# Side-chain replacements in a minibinder against an Agathobacter arabinose repressor

A protein surface that mixes charged and nonpolar groups poses a chemical problem: a binder must cover the nonpolar ones without stripping water from charges that it cannot pair. The site considered here, on the arabinose metabolism transcriptional repressor from Agathobacter, was of this kind, with acidic, basic and hydrophobic side chains interspersed across helices, loops and strands.

The target sequence, possibly a single domain of the protein, was: MNEILNQEKSIYIQISEMIENDILRDVLLEDERVPSTNELAKLYAINPSTAAKGINILVDAGILYKKRGIGMFVSDGAKEVIRTKRKARFC

The starting design, an 87-residue minibinder, was: MTADEVIKEISDRFREIKKNAAGLSEAEVAEKLGEIARKIGDFAAKEPDRFAIADVYDVAGSHLISLKFHLAEVKELLEEAKKEENQ

Predicted starting complex, target first:
């Protein structure tokens, strides 16, 4: 039970961190489209719901935004949101 | 050149391919990717620090994944525009 929860938490956290790292390294720029949950699930061979959970962390934090029916995109100021979020974890 | 300088240059080149993708043929994209690959190979041949080499390849890999999804999106948009013209 703990291993399953830790695996799922670790996997979806890893997904969110990989996207954050791409934003921080300027691989993904502001207003650029991010791959869909299904595309990410296929790429990393994970459950689509796990990919969605990782992405939804970023949407909820304001790092990504949705255009309904079109996809998900990098928010303006996403780098600063990521940096602020990561700083808060050390406090 | 340092790894950081190579990373900046290849990132700029990947970004230019993405920006111009609608106007590039598949052959032109392949040529530009070959130029990036040559740049990385030239750096790797001279760089003694294998962790620095790995960093450059890691960034290049991330850009390739992002480019792959972008090119697929551009292809879909161009095909949709072509379809509307033929109506």
């Amino acid at each position: 039970m703990n291993e399953i929860l830790n695996q799922e938490k670790s996997i979806y956290i890893q997904i969110s961190e990989m996207i954050e790292n791409d934003i921080l390294r300027d691989v993904l720029l502001e207003d650029e489209r991010v791959p869909s949950t299904n595309e990410l699930a296929k790429l990393y061979a994970i459950n689509p719901s796990t990919a969605a959970k990782g992405i939804n962390i970023l949407v909820d934090a304001g790092i990504l935004y949705k255009k309904r029916g079109i996809g998900m995109f990098v928010s303006d100021g996403a780098k600063e949101v990521i940096r602020t979020k990561r700083k808060a974890r050390f406090c | 050149m340092t790894a950081d300088e190579v990373i900046k240059e290849i990132s700029d080149r990947f970004r230019e391919i993405k920006k111009n993708a609608a106007g590039l043929s598949e052959a032109e994209v392949a040529e530009k990717l070959g130029e990036i690959a040559r740049k990385i190979g030239d750096f790797a041949a001279k760089e003694p620090d294998r962790f620095a080499i790995a960093d450059v390849y890691d960034v290049a890999g991330s850009h390739l994944i992002s480019l792959k999804f972008h090119l697929a999106e551009v292809k879909e948009l161009l095909e949709e525009a072509k379809k509307e013209e033929n109506q």

All structures and binding effects described here were computed, and however plausible, they remain unmeasured predictions. The starting design met the target through helix 1 (Arg15 and Lys18) and helix 3 (Asp58, Ser62, His63 and Phe69). Each mutant was made from the current lead, the best-ranked design up to that point, and compared with it. Residues belong to the binder unless identified as the target's.

## 1. Mutant E73W

Glu73, on helix 3, only grazed target Arg33 before the replacement E73W. The mutant was predicted to bind far better and became the current lead. Trp73 lay against target Arg33 and target Phe73, although Glu76 now sat near the like charge of target Glu39. The broad indole ring probably buried surface that glutamate could not cover.

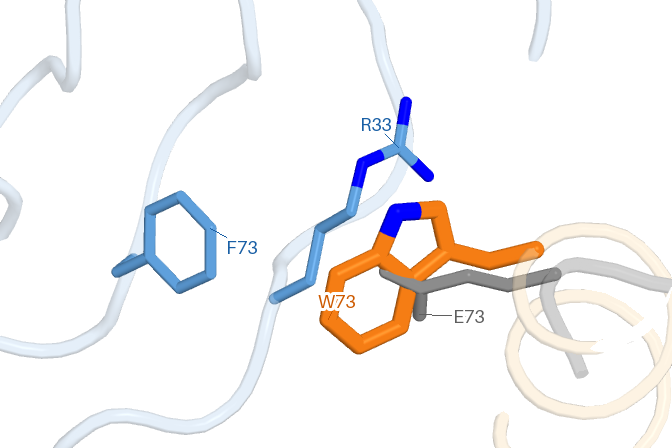
E73W beside target Arg33 and Phe73, with the old side chain in gray, the new one in orange and target residues in blue. Only one of the repeated predictions is pictured each time, with dashes for its possible hydrogen bonds; some don't hold up in repeat predictions, and the text doesn't count them.

## 2. Mutant I65Y

I65Y enlarged a helix 3 isoleucine that rested against target Met1 and Asn2. Computed binding went down, and Ile65 was kept. The tyrosine contacted target Leu43 instead, which may have been poor compensation for leaving the start of the target chain.

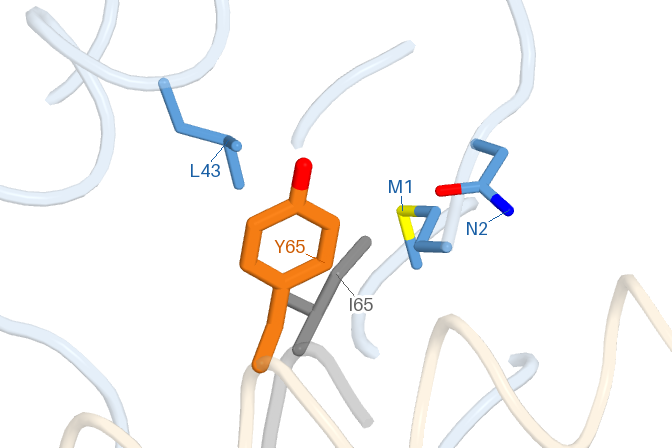
I65Y with target Met1, Asn2 and Leu43.

## 3. Mutant K18R

Lys18, on helix 1, formed a salt bridge with target Glu32 and a hydrogen bond to the backbone of target Val27. With K18R the design ranked worse, so lysine stayed. Arginine preserved the salt bridge but lost the backbone bond, suggesting that the shape of the charged group mattered here.

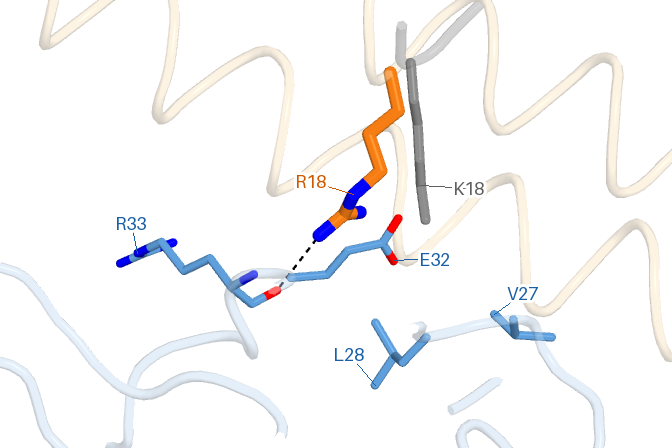
K18R with target Val27, Leu28, Glu32 and Arg33.

## 4. Mutant V59A, G61L, H63Y

V59A, G61L and H63Y all fell on helix 3, where Val59 and Gly61 had marginal contact with target Arg25 and Asn2, respectively, and His63 leaned on target Val27. This mutant ranked far worse and was set aside. The complex could not be modelled with confidence, so neither new contacts nor a responsible replacement could be identified.

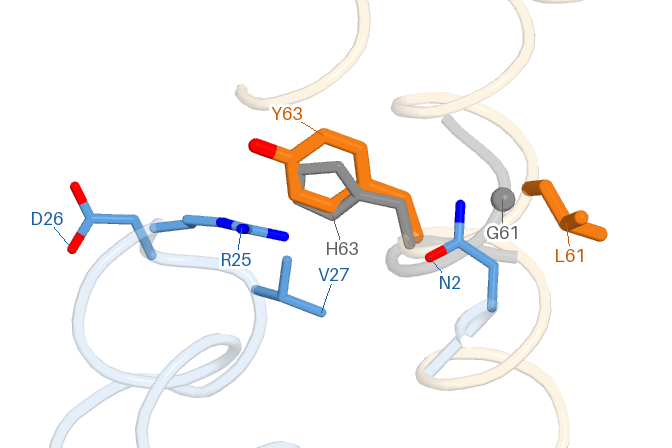
H63Y and G61L with target Asn2, Arg25, Asp26 and Val27.

## 5. Mutant S66Y

S66Y replaced a small helix 3 side chain that scarcely reached target Val27 and Leu28. Computed binding went up, and the mutant became the current lead, carrying Trp73 with it. Tyr66 fitted against target Met1, Asp22, Val27, Leu28 and Pro35 and hydrogen-bonded to that aspartate. Elsewhere, Ser62 gained a bond to the backbone of target Met1, and Glu76 was no longer near target Glu39. The ring apparently filled a largely nonpolar space while its hydroxyl paired with the neighboring carboxylate.

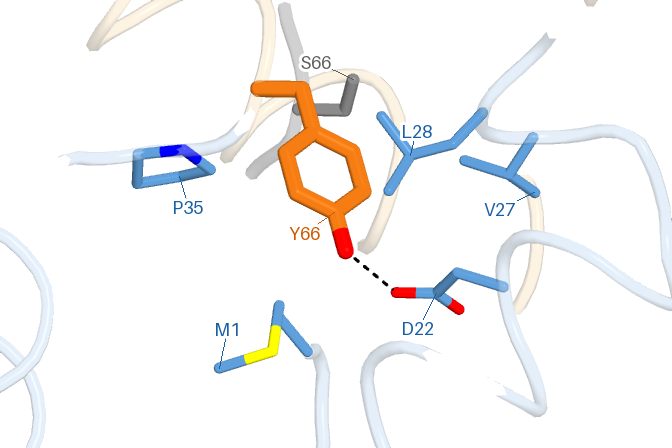
S66Y with target Met1, Asp22, Val27, Leu28 and Pro35.

## 6. Mutant R15H, S62R, F69D

R15H, S62R and F69D were made together. Arg15 had hydrogen-bonded to the backbone of target Asp26 and touched target Leu29, Ser62 had bonded to target Arg25 and the Met1 backbone, and Phe69 had covered target Pro35, Glu39 and Leu43. The combination ranked better, and all three replacements were carried forward.

His15 preserved the old contacts. Arg62 exchanged the serine's bonds for a salt bridge with target Asp22, a hydrogen bond to target Tyr44 and contact with target Met18 and Val27. Asp69 paired with target Arg33 and still touched target Pro35, but lay near the negative target Glu39. Ile65 moved from target Met1 and Asn2 to Leu43, and Tyr66 also left target Met1. Arg62 was a plausible source of the gain, though this mutant did not isolate it.

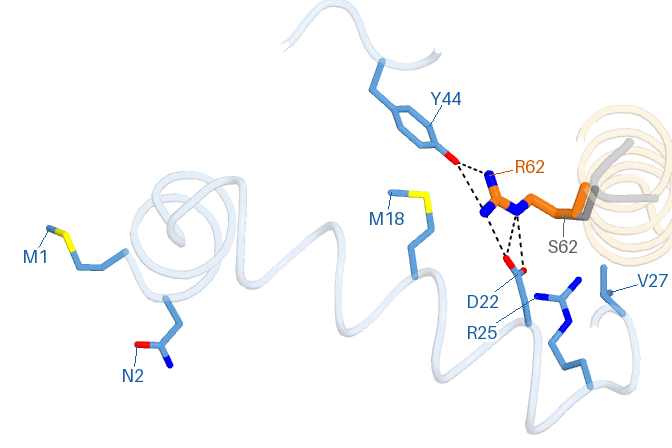
S62R with target residues including Met18, Asp22, Arg25, Val27 and Tyr44.

## 7. Mutant H63V

H63V put a short, branched side chain in place of the histidine lying against target Val27. Computed binding went down sharply, and His63 was retained. Val63 hardly reached target Val27, and Arg62 lost its hold on target Val27 and Tyr44. New contacts from Ser11, Phe14 and His15 to the target's Asp26–Val27 segment did not compensate. The histidine may therefore have both covered the target loop and helped position its neighbor.

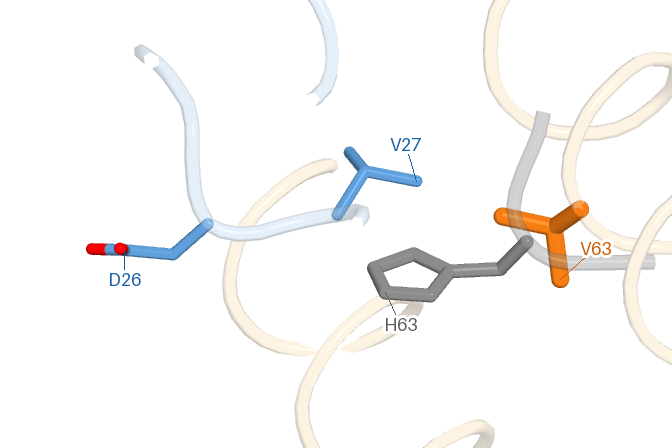
H63V with target Asp26 and Val27.

## 8. Mutant D55E, V59E, H63R

Before the replacements D55E, V59E and H63R, Asp55 on helix 3 formed a salt bridge with target Arg25, Val59 brushed target Arg25 and Val27, and His63 rested on the latter. The mutant was predicted to bind worse and was dropped. Glu55 had no stable partner, Glu59 took over the salt bridge, and Arg63 touched target Val27 while bonding to the target Arg25 backbone. These contacts did not clearly explain the decline.

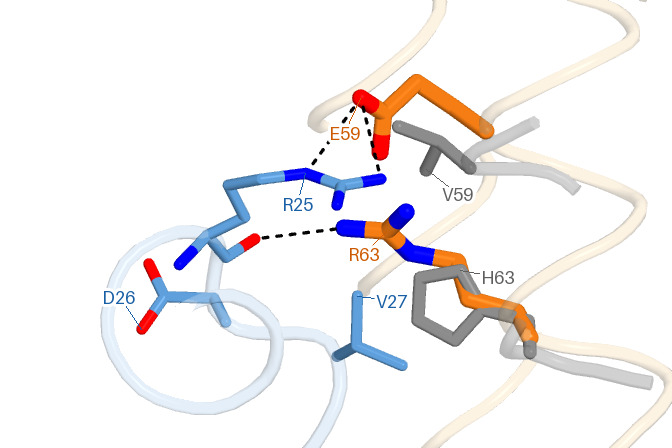
H63R and V59E with target Arg25, Asp26 and Val27.

## 9. Mutant Y66F

Y66F removed the hydroxyl through which Tyr66 bonded to target Asp22. The design ranked worse, leaving the current lead unchanged. Phe66 still lay against target Asp22, Val27, Leu28 and Pro35, and Lys18 added contact with target Glu32. Since the ring contacts survived, the missing hydrogen bond was the likely cost.

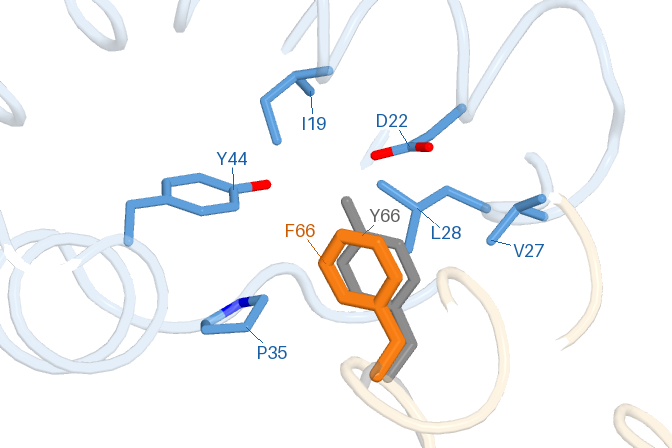
Y66F with target Ile19, Asp22, Val27, Leu28, Pro35 and Tyr44.

## 10. Mutant H15M, I65V, D69N

This mutant combined H15M, I65V and D69N. His15 had engaged target Leu29 and the Asp26 backbone, Ile65 had touched target Leu43, and Asp69 had met target Arg33 and Pro35, close to Glu39. Computed binding went down, and none of the three was kept.

The nonpolar contacts at these positions persisted, but Met15 lost the backbone bond, and Asn69 traded its salt bridge for a bond to the target Arg33 backbone. Glu76 now paired with that arginine, while Arg62 settled against target Asp22 and left target Val27 and Tyr44. The lost interactions may have outweighed the new ones, but the replacements could not be judged separately.

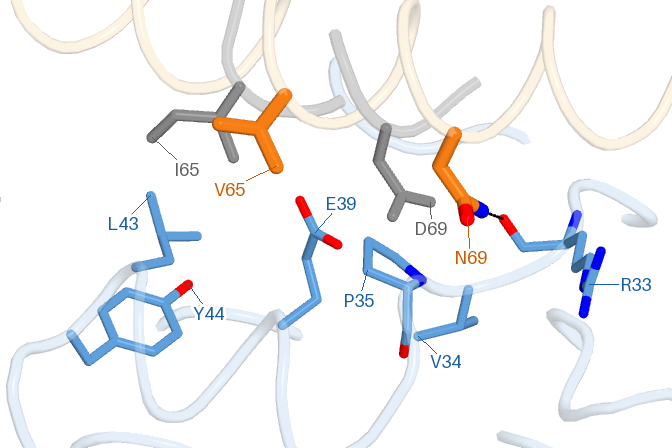
D69N and I65V with target residues including Arg33, Pro35, Glu39 and Leu43.

## 11. Mutant V59W

V59W placed a large ring where valine had made only glancing contact with target Arg25 and Val27. The mutant was predicted to bind far worse, so Val59 remained. Trp59 made fuller contact with both residues, so the contacts alone did not account for the loss. One possibility was that the ring crowded target Arg25 or shielded its charge from water.

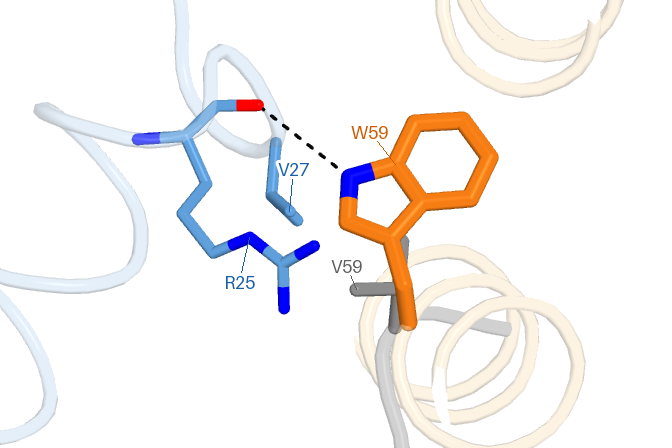
V59W with target Arg25 and Val27.

## 12. Mutant R62L

R62L exchanged the arginine that bonded to target Asp22 and Tyr44 and lay along target Met18 and Val27. The result ranked far worse and was discarded. Leu62 touched target Asp22 and Val27 but formed neither polar bond. Placing a hydrocarbon against a carboxylate that had just lost its counter-charge was probably costly.

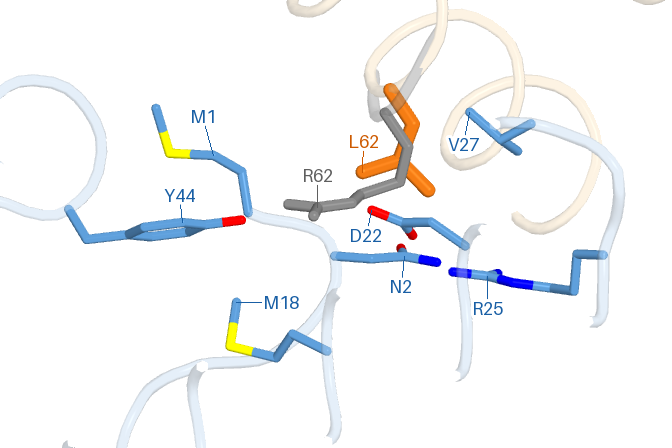
R62L with target residues including Met18, Asp22, Val27 and Tyr44.

## 13. Mutant R62Y

R62Y substituted a polar aromatic residue for the same partner of target Asp22 and Tyr44. Computed binding went down steeply, and Arg62 stayed. Tyr62 merely rested against target Asp22, without a hydrogen bond. Together with the leucine mutant, this suggested that the position depended on arginine's charge and reach more than on bulk.

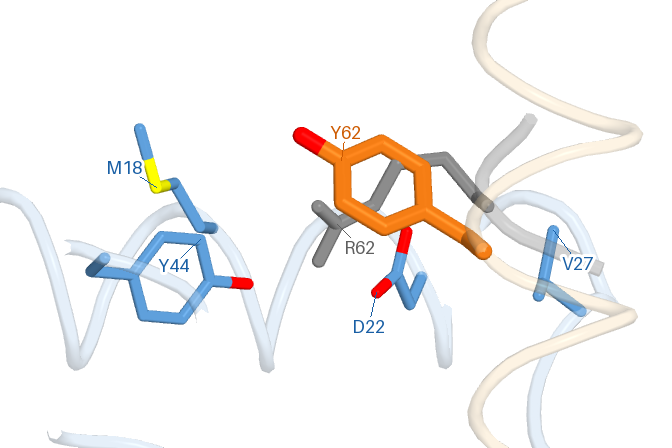
R62Y with target Met18, Asp22, Val27 and Tyr44.

## 14. Mutant Y66M

Y66M introduced a flexible chain where tyrosine had bonded to target Asp22 and covered target Val27, Leu28 and Pro35. Predicted to bind far worse, the mutant was not retained. Met66 kept only target Leu28 and Pro35, and the binder shifted. Although His15, Val59 and Ile65 gained contacts, Arg62, Asp69 and Trp73 lost theirs with target Val27, Pro35 and Arg33, respectively. The penalty exceeded that for phenylalanine, implying that the rigid ring helped seat the helix.

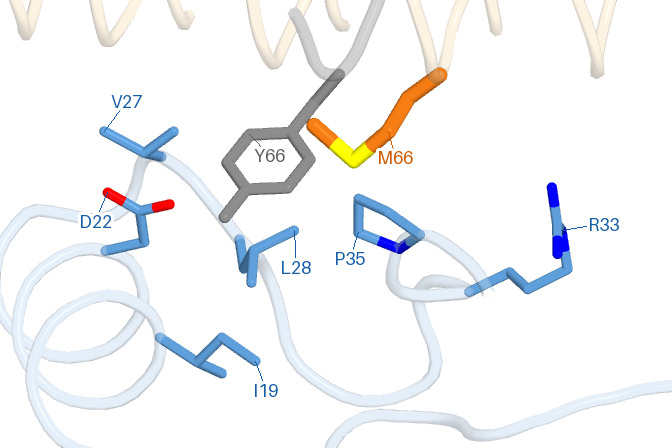
Y66M with target Ile19, Asp22, Val27, Leu28, Arg33 and Pro35.

## 15. Mutant D55N, D58G, D69F

D55N, D58G and D69F removed three negative charges from helix 3. Asp55 and Asp58 had formed salt bridges with target Arg25, while Asp69 had paired with target Arg33, touched target Pro35 and sat near target Glu39. The mutant ranked better and became the current lead.

Asn55 and Gly58 made no lasting contact, whereas the restored Phe69 again covered target Pro35, Glu39 and Leu43. Ile65 loosened from target Leu43, and Lys18 added contact with target Glu32. Nonpolar burial and relief of charge repulsion at position 69 may have outweighed the lost salt bridges, although no replacement was isolated.

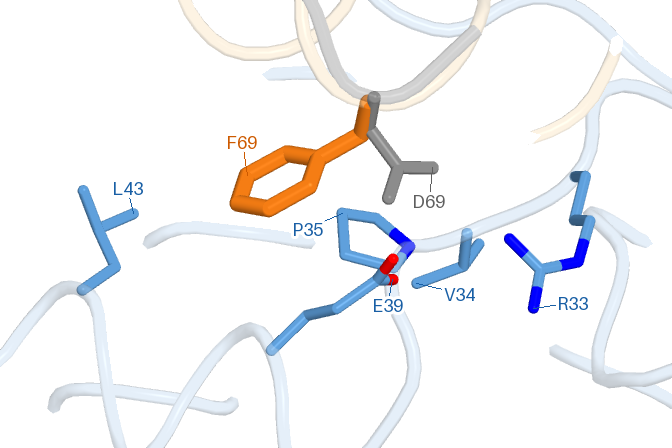
D69F with target Arg33, Val34, Pro35, Glu39 and Leu43.

## 16. Mutant V59K, I65V, Y66E

V59K, I65V and Y66E altered a valine that skimmed target Arg25 and Val27, an isoleucine lightly touching target Leu43, and the tyrosine bonded to target Asp22. Computed binding went down by a large margin, and the current lead stood. Lys59 lay along target Arg25 and Val27, bonding to the former's backbone, and Val65 remained peripheral. Glu66 still met target Val27, Leu28 and Pro35 but brought a negative charge beside target Asp22. That repulsion and the missing ring probably contributed, though the other replacements may have too.

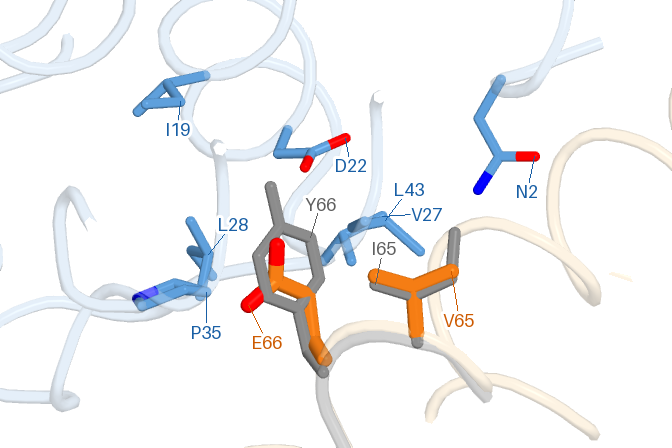
Y66E and I65V with target residues including Asp22, Val27, Leu28, Pro35 and Leu43.

## 17. Mutant F69K

F69K put a positive charge in place of the ring spanning target Pro35, Glu39 and Leu43. This design was predicted to bind worse, and Phe69 was kept. Lys69 touched only target Pro35, forming no salt bridge with target Glu39, and binder Trp73 parted from target Phe73. A slender, charged chain apparently covered this patch less effectively than a ring.

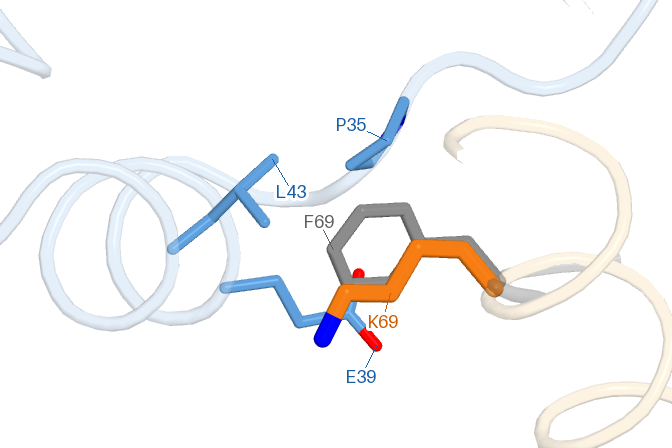
F69K with target Pro35, Glu39 and Leu43.

## The final design and the preferences of the site

The best design overall was mutant 15, with the sequence: MTADEVIKEISDRFHEIKKNAAGLSEAEVAEKLGEIARKIGDFAAKEPDRFAIANVYGVAGRHLIYLKFHLAWVKELLEEAKKEENQ

It differed from the start by R15H, D55N, D58G, S62R, S66Y and E73W, position 69 having returned to phenylalanine. It ranked far better than the starting design, and its interface was predicted with confidence.

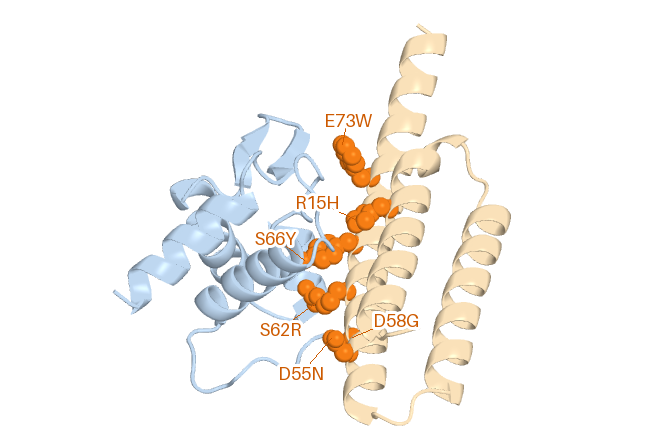
The final complex, with the target in pale blue, the binder in pale orange and the side chains that differ from the start as orange spheres.

The predictions favored a row of aromatic side chains along one face of helix 3. Tyrosine at 66 covered target Val27, Leu28 and Pro35 while bonding to target Asp22, and both its ring and its hydroxyl appeared to count. Tryptophan at 73 covered target Arg33 and Phe73. Between them, phenylalanine at 69 outranked lysine, although its comparisons with aspartate were confounded by other replacements.

Beside this row, the predictions favored arginine at 62, reaching target Asp22 and Tyr44, and histidine at 63 against target Val27. On helix 1, they preferred lysine to arginine at 18, opposite target Glu32, while either histidine or arginine at 15 could bond to the target Asp26 backbone. Salt bridges to target Arg25 appeared dispensable, at least when Phe69 was restored alongside their removal.

Computed binding suffered with large aromatic residues at 59 or 65, leucine or tyrosine at 62, valine at 63, and every tested departure from tyrosine at 66. Overall, the models favored a binder that laid rings over the nonpolar surface around target Pro35 and offered target Asp22 a positive charge and a hydrogen-bond donor.